An exposed strand edge needs backbone hydrogen bonds, while nearby helices that mix aromatic, aliphatic and charged side chains need a surface of matching shape and polarity. A 63-residue minibinder faced both demands at this site on a transglycosylase SLT domain-containing protein from Bacteroidota. All structures and binding outcomes here were computed, and none was tested by experiment.

Target sequence: MKVFVSIALLLGAFWSSAQTFTDLDTVIQHTSQGVEYTLKINKFPCDYDSSKTCISFDTLSKYVLAPKTVFQWADSIASSIGVPPKLVYEIGMNESHWPKPNDQKHLIKDGDLQIIDRTFDFMYKRLGLSGGRTRYNYLVVGIHYLKDCYNQGNGTWRQARYIYGRGRWKDPSQWTKLERHFMTKIDWKQYDK

Starting binder: MIEIDAGNGATLEIRPAEDDPEVYRIVDSYARARVEAVKQGRKSEAESLSAEQSEALDEHRSQ

Co-folded model of the target and the binder:
């Protein structure tokens, strides 16, 4: 008789534990500029209310969770048009060394990717940009210009980089020492094969 | 701590390390604006607001 009472109490505890598992949150945490952001998801009301616009967790974490760095801007822009984000990083290292990458208002002359005024003005108008000469707009212009250089060449990122710097392709036998130096800083096998 | 209803049963919780009312005000207003932009499908606007928030925090702290 006492054994049956013990079994009944055990089953009751099990039901309580099982119910708490259905309330577990999904949590993503990120810190930026001394501010901690935590995105929590409870059970999805979108499953029960078709009148609501459902926003994916990926969209919330990507665009809402925390402000982006200059590198995250460049990655997003490059990925959207099929430019290798790592190549953009390497070009920025060669052209400007990415001064103050966490300071979005810091704009050096010609930007992180060193876009001269004529190229900026042409691309700015062609891309329909607004807001003027911002660090973000210089990234947009520079990355789209690199894509244009890729399309102008033979379909290799190696030629795209040279055209980006010099305006047109030249045979490597005609390169200056400086041109040969900046072209050999990049391992082209990771992009062109 | 700041709590924002991000939609879809999601909550954005924001905890600045410093106890500075202006930092709280900046982060609260820009985070709410980003959530609203995303709810309306305006991802490009949310990215611009992210940049503006970073600039506002840097400007405040440089004074």
């Amino acid at each position: 008789m006492k054994v049956f009472v013990s079994i009944a109490l055990l089953l009751g505890a099990f039901w309580s534990s099982a119910q708490t598992f259905t309330d577990l949150d999904t949590v993503i945490q990120h810190t930026s500029q001394g501010v901690e952001y935590t995105l929590k998801i409870n059970k999805f009301p979108c499953d029960y209310d078709s009148s609501k616009t459902c926003i994916s967790f990926d969209t919330l974490s990507k665009y809402v969770l925390a402000p982006k760095t200059v590198f995250q801007w460049a990655d997003s822009i490059a990925s959207s048009i099929g430019v290798p984000p790592k190549l953009v990083y390497e070009i920025g290292m060669n052209e400007s060394h990415w001064p103050k990458p966490n300071d979005q208002k810091h704009l050096i002359k010609d930007g992180d990717l060193q876009i001269i005024d004529r190229t900026f003005d042409f691309m700015y108008k062609r891309l329909g940009l607004s807001g003027g000469r911002t660090r973000y707009n210089y990234l947009v212009v520079g990355i789209h210009y690199l894509k244009d250089c890729y399309n102008q060449g033979n379909g290799t990122w190696r030629q795209a980089r040279y055209i980006y710097g010099r305006g047109r392709w030249k045979d490597p036998s005609q390169w200056t020492k400086l041109e040969r130096h900046f072209m050999t800083k990049i391992d082209w096998k990771q992009y062109d094969k | 701590m700041i709590e924002i209803d991000a939609g879809n049963g999601a909550t954005l919780e924001i905890r600045p390390a410093e106890d500075d009312p202006e930092v709280y005000r900046i982060v609260d207003s820009y985070a709410r604006a980003r959530v609203e932009a995303v709810k309306q499908g305006r991802k490009s606007e949310a990215e611009s607001l992210s940049a503006e928030q970073s600039e506002a925090l840097d400007e405040h702290r440089s004074q």

In the starting model, the binder's second strand paired with the target's strand around Glu36 to Lys40, and its two helices lay against the neighboring surface. Each variant was built on the best design so far, called the working design.

Under the binder swaps Asn8 to Lys, Leu12 to Glu, Glu47 to Asp and Glu55 to Ser, the interface was predicted to become weaker. No reliable pose emerged. Leu12, on the pairing strand, had rested against the target's Tyr37, where a carboxylate might be costly to bury, but the four swaps could not be separated.

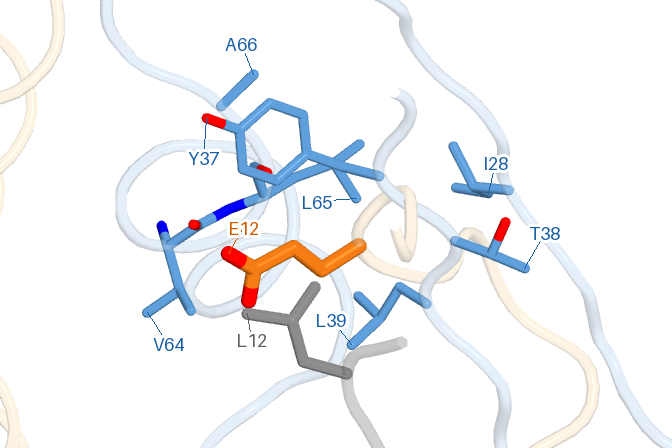
Leu12 to Glu, overlaid on the earlier pose near the target's Tyr37 and Val64, with the old side chain gray, the new one orange and target residues blue. Dashes in these pictures mark polar contacts in a single prediction; the text follows the consensus of the predictions, so the two can differ.

With Thr11 to Val, Pro16 to Phe, Ala17 to Ser and Ala51 to Ile, predicted binding improved, and this became the working design. On the second helix, Ala51 had touched only the target's Trp73, whereas Ile51 also reached Arg135 and Tyr136. The other three positions kept their target partners, and the binder's Glu47 lost its salt bridge to Lys68. Fuller nonpolar packing at position 51 was a plausible contributor, though it was not isolated.

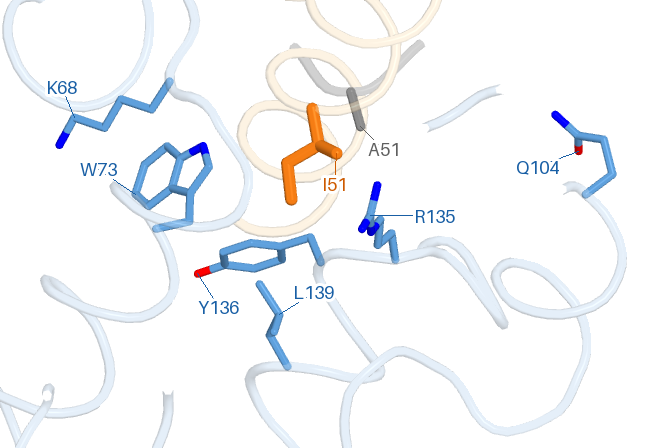
Ala51 to Ile, with the target's Trp73, Arg135 and Tyr136.

Carrying Glu13 to Tyr, Ile14 to Phe, Glu47 to Tyr and Asp58 to His, the binder was expected to bind much less readily. It could not be placed with confidence. Glu13 had formed a salt bridge with the target's Lys40, which tyrosine cannot do, and the new rings may also have crowded the interface.

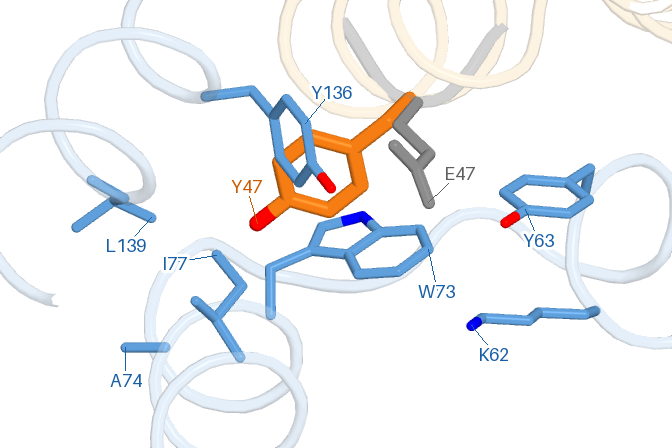
Glu47 to Tyr, overlaid on the earlier pose near the target's Tyr63, Trp73 and Tyr136.

Asn8 to Ser, Val35 to Gln, Glu47 to Ser and Glu55 to Leu were together predicted to strongly disfavor complex formation. Again the pose was uncertain. The binder's Val35 had lain against the target's Val64, and Glu55 had paired with Arg135, so a nonpolar match and a charge pair were possible casualties.

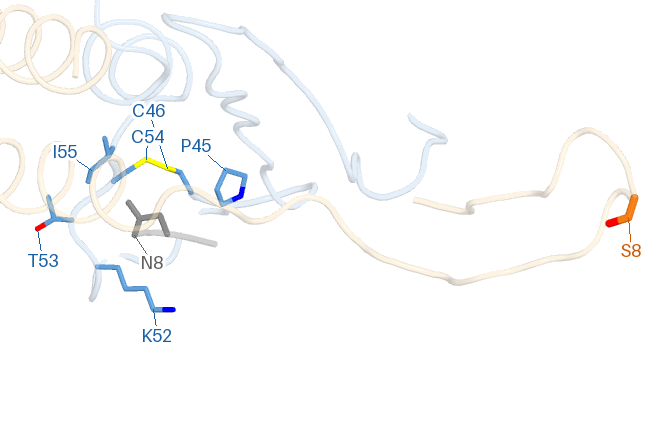
Asn8 to Ser, overlaid on the earlier pose near the target's Pro45, Cys54 and Ile55.

Under Glu47 to Val alone, the modelled interface became much stronger, and the swap was carried forward. This second-helix position sat among the target's Tyr63, Trp73 and Tyr136. Valine kept those contacts and gave up glutamate's hydrogen bond to Tyr136. Nearby, the binder's Ser44 settled against Thr134 and Tyr136, and Ser48 bonded to the backbone of Arg135. A compact nonpolar side chain probably suited the aromatic cluster because it spared the cost of stripping water from a charge.

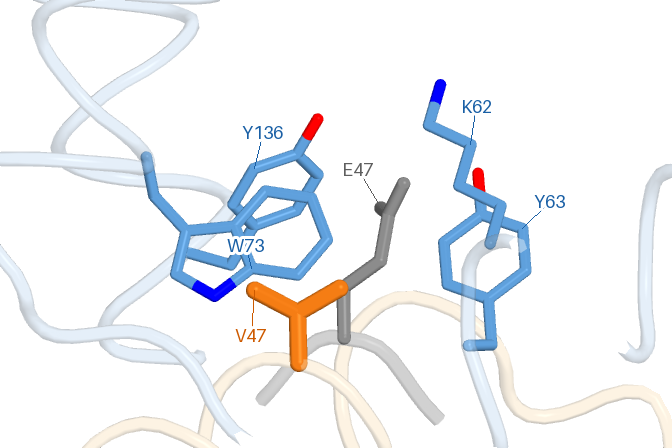
Glu47 to Val, with the target's Tyr63, Trp73 and Tyr136.

For Asn8 to Ile, the computed binding was weaker than the working design's. This loop residue moved from the target's Pro45 and Cys54 to Ile41 and Leu60, while the binder's distant Ser44 and Ser48 lost hydrogen bonds to the target backbone. The new hydrophobic contacts may have come at the price of shifting the whole binder.

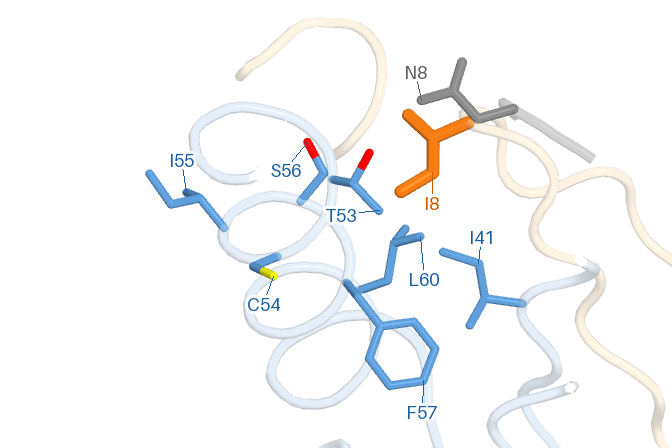
Asn8 to Ile, with the target's Ile41, Cys54 and Leu60.

With Arg34 to Tyr and Val38 to Asn, both on the first helix, the binder was predicted to bind less readily. Arg34 had hydrogen-bonded to the target backbone at Tyr63, Val64 and Leu65, and tyrosine kept only the Leu65 bond. Asn38 added a bond to the backbone of Lys62 but put a polar group against Tyr63 and Val64. Either change could have mattered, as could the binder's Leu12 leaving Tyr37 and Val64.

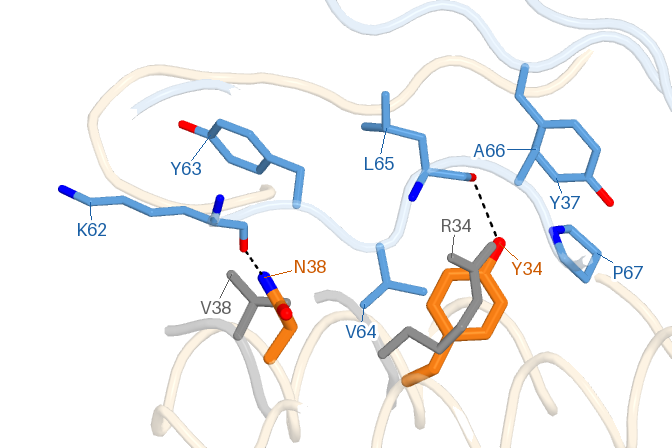
Arg34 to Tyr and Val38 to Asn, with the target's Lys62, Tyr63, Val64 and Leu65.

Lys43 to Trp with Ser44 to Thr was computed to heavily disfavor the complex. On the second helix, Trp43 kept lysine's contact with the target's Tyr63 and added Thr59. Thr44 still touched Thr134 and Tyr136 but lacked serine's hydrogen bonds to Thr134 and the Ser130 backbone. Added bulk may have disturbed a close polar fit, though neither swap was tried alone.

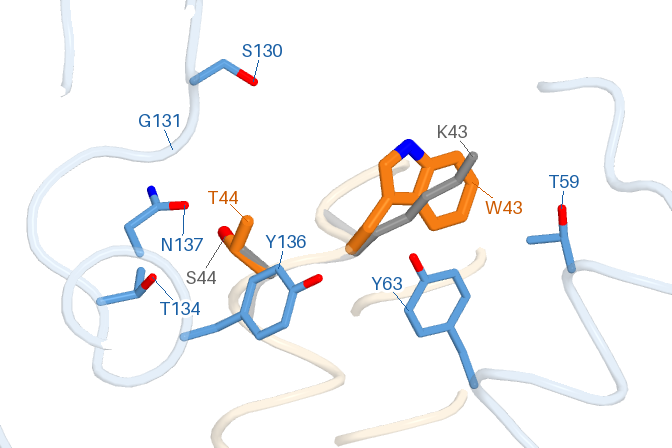
Ser44 to Thr and Lys43 to Trp, with the target's Tyr63, Thr134 and Tyr136.

Under Arg61 to Leu, the predicted interface weakened. Near the end of the second helix, arginine had hydrogen-bonded to the backbone of the target's Gln33, which leucine merely grazed. The position appeared to benefit from a long hydrogen-bond donor.

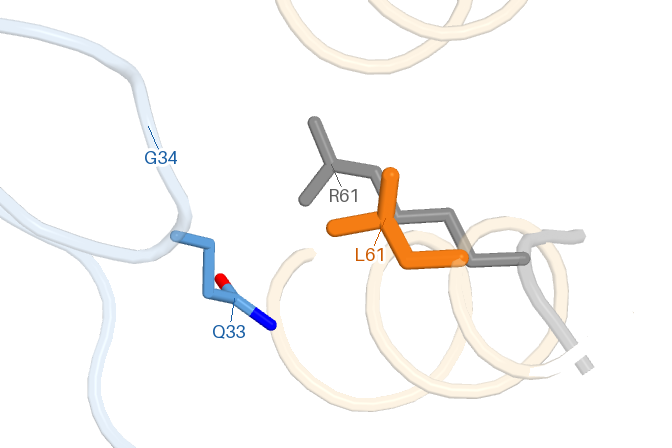
Arg61 to Leu, with the target's Gln33 and Gly34.

With Leu12 to Ile and Ile14 to Ala, modelled binding fell below that of the working design. Both strand residues had rested on the target's Tyr37. Ile12 left that ring, keeping Val64 and picking up Leu65, while Ala14 offered it only a methyl group. Thinner cover of Tyr37 was a likely cause, and the binder's Arg34 also lost bonds to the target backbone.

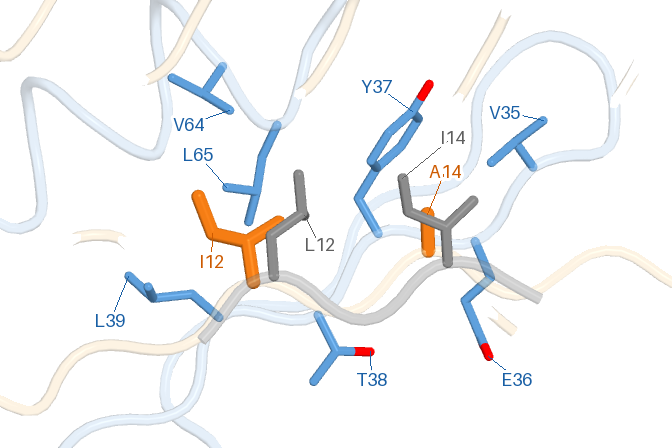
Leu12 to Ile and Ile14 to Ala, with the target's Tyr37, Val64 and Leu65.

Given Gln40 to Ala and Ser48 to Asp, the binder was expected to bind more readily, and both swaps entered the working design. Position 40, on the first helix, had no consistent target contact before or after. Asp48 kept serine's hydrogen bonds to the backbone of the target's Arg135 and Tyr136 and added packing against Thr134 and Arg135. That closer fit may have helped, but an indirect effect of Ala40 could not be excluded.

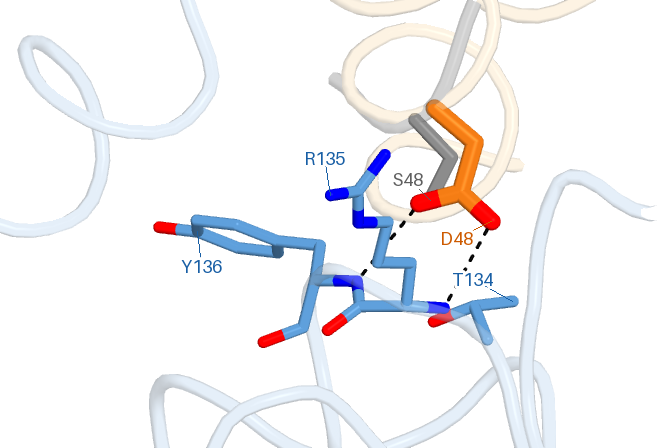
Ser48 to Asp, with the target's Thr134, Arg135 and Tyr136.

Arg15 to Phe, Val47 to Leu, Glu55 to Trp and Arg61 to Lys were predicted to sharply disfavor association. No dependable pose was found. Tryptophan could not replace Glu55's salt bridge to the target's Arg135, and leucine might have been too long for the aromatic cluster, but the cause stayed unresolved.

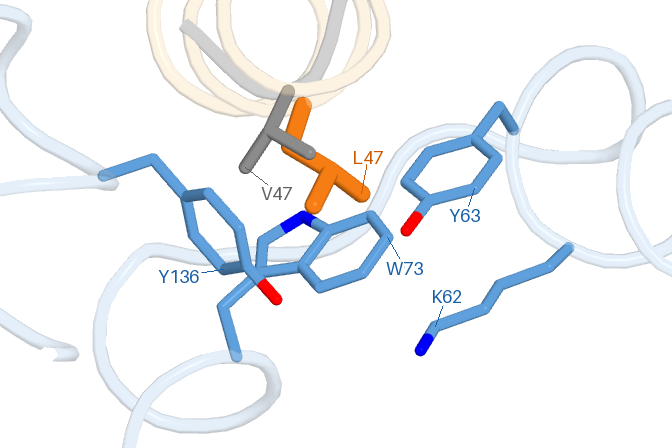
Val47 to Leu, overlaid on the earlier pose near the target's Tyr63, Trp73 and Tyr136.

Under Val11 to Thr, Phe16 to Pro, Val47 to Glu and Asp48 to Ser, all returns to starting residues, the computed interface became much weaker. Positions 11 and 16 kept their contacts. Glu47 put a charge back among the target's aromatic rings, Ser48 held only the Tyr136 backbone, and the binder's Ser44 lost its packing on Thr134 and Tyr136. This agreed with the earlier single swap at position 47, although the others may have contributed.

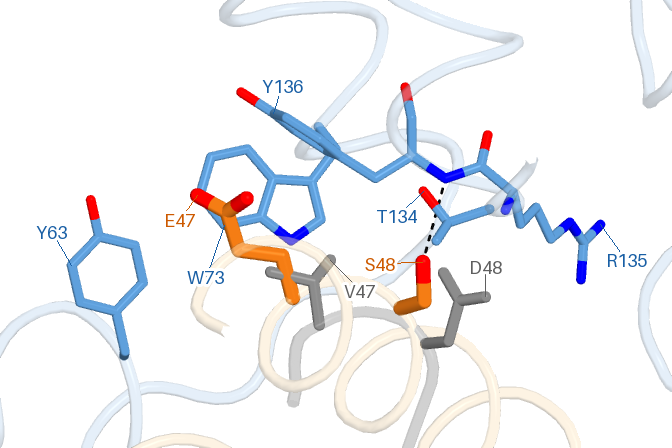
Val47 to Glu and Asp48 to Ser, with the target's Tyr63, Trp73, Arg135 and Tyr136.

For Ile51 to Lys with Leu57 to Met, predicted binding dropped steeply. Ile51 had nestled against the target's Val70, Trp73 and Arg135, whereas lysine only brushed Asn102. The binder's Ser44 also came away from Thr134 and Tyr136. Since Met57 kept leucine's contact with Gln33, the vacated nonpolar patch was the likelier explanation.

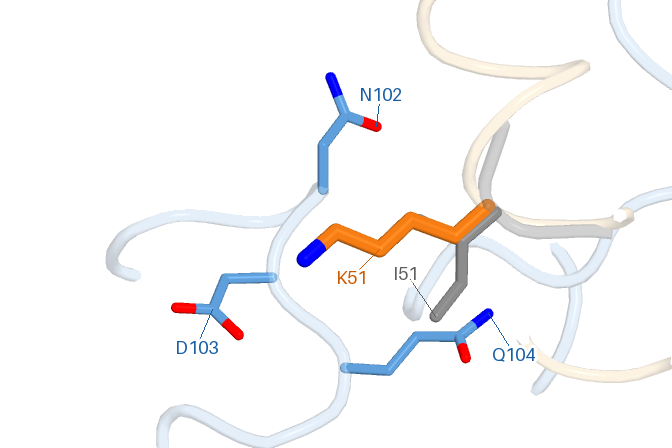
Ile51 to Lys, with the old binder laid onto the new pose near the target's Asn102, Asp103 and Gln104.

With Glu45 to Gln and Glu59 to Asn, the binder was expected to bind about as before, and the working design stood. These second-helix positions only skimmed the target's Thr134 and Asn102, respectively, in either form, so their charges probably contributed little.

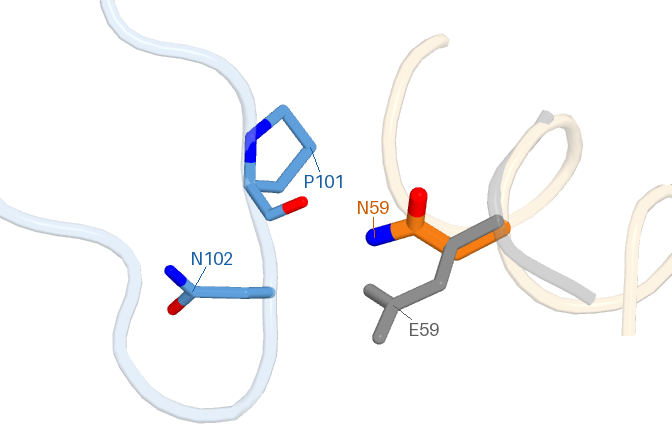
Glu59 to Asn, with the target's Pro101 and Asn102.

Glu52 to Gly was predicted to leave complex formation essentially unaffected and was not kept. Neither residue made lasting contact with the target. Glycine tends to destabilize helices, but no such cost was apparent here.

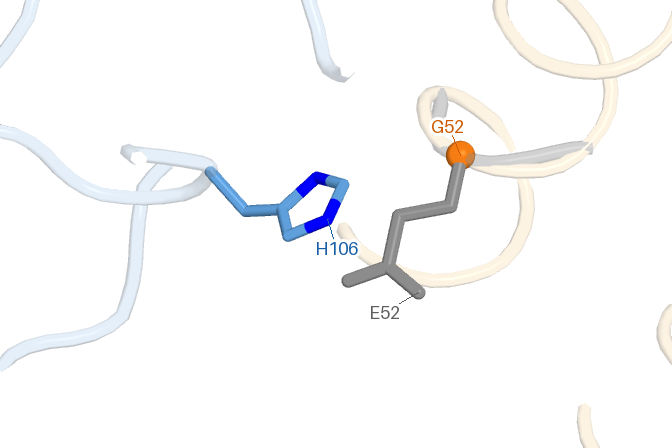
Glu52 to Gly, with the target's His106.

Under Asp58 to Glu, the modelled interface became neither stronger nor weaker, and Asp58 stayed. Aspartate had hydrogen-bonded to the target's Gln33, which the longer glutamate hardly reached. That peripheral bond appeared dispensable.

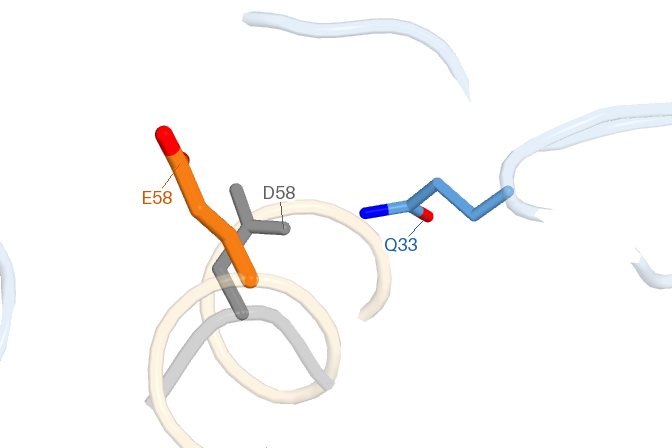
Asp58 to Glu, with the target's Gln33.

The best design overall carried Val11, Phe16, Ser17, Ala40, Val47, Asp48 and Ile51. Its predicted binding was far better than the starting binder's, and its interface was modelled with confidence.

Final binder: MIEIDAGNGAVLEIRFSEDDPEVYRIVDSYARARVEAVKAGRKSEAVDLSIEQSEALDEHRSQ

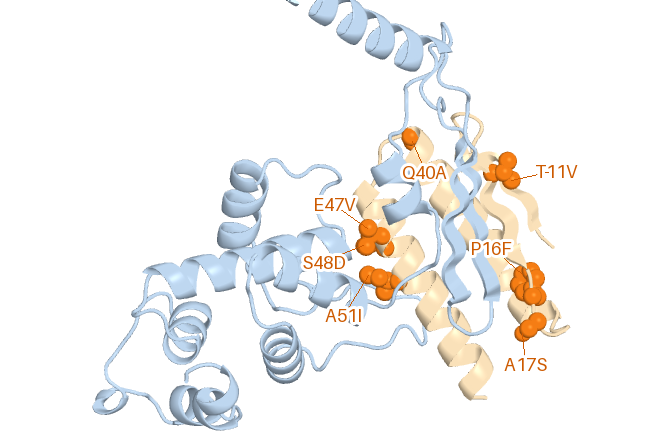
The whole final complex, with the target pale blue, the binder pale orange and side chains that differ from the start as orange spheres.

For this target, the predictions favored nonpolar packing on the helical surface around Trp73. The clearest preference was for a compact valine at binder position 47, among the target's Tyr63, Trp73 and Tyr136. Isoleucine at 51, against Val70, Trp73 and Arg135, was also supported, though only through combined swaps. Beside this core, the favored design used small polar residues, Ser44 and Asp48, to bond to the target's Thr134 to Tyr136 stretch, and Glu55 to pair with Arg135.

The predictions also favored keeping the strand pairing, with the binder's Leu12 and Ile14 covering Tyr37 and Glu13 meeting Lys40. The best model retained valines at 35 and 38 against the target's Val64, Arg34 and Arg61 as donors to the target backbone, and Asn8 in the loop. Binder positions 45, 52, 58 and 59 tolerated the swaps tried. The changes to avoid, by these predictions, were charge at 47 or 51, hydrophobic replacements like Ile8 and Leu61, and added bulk across 43 and 44.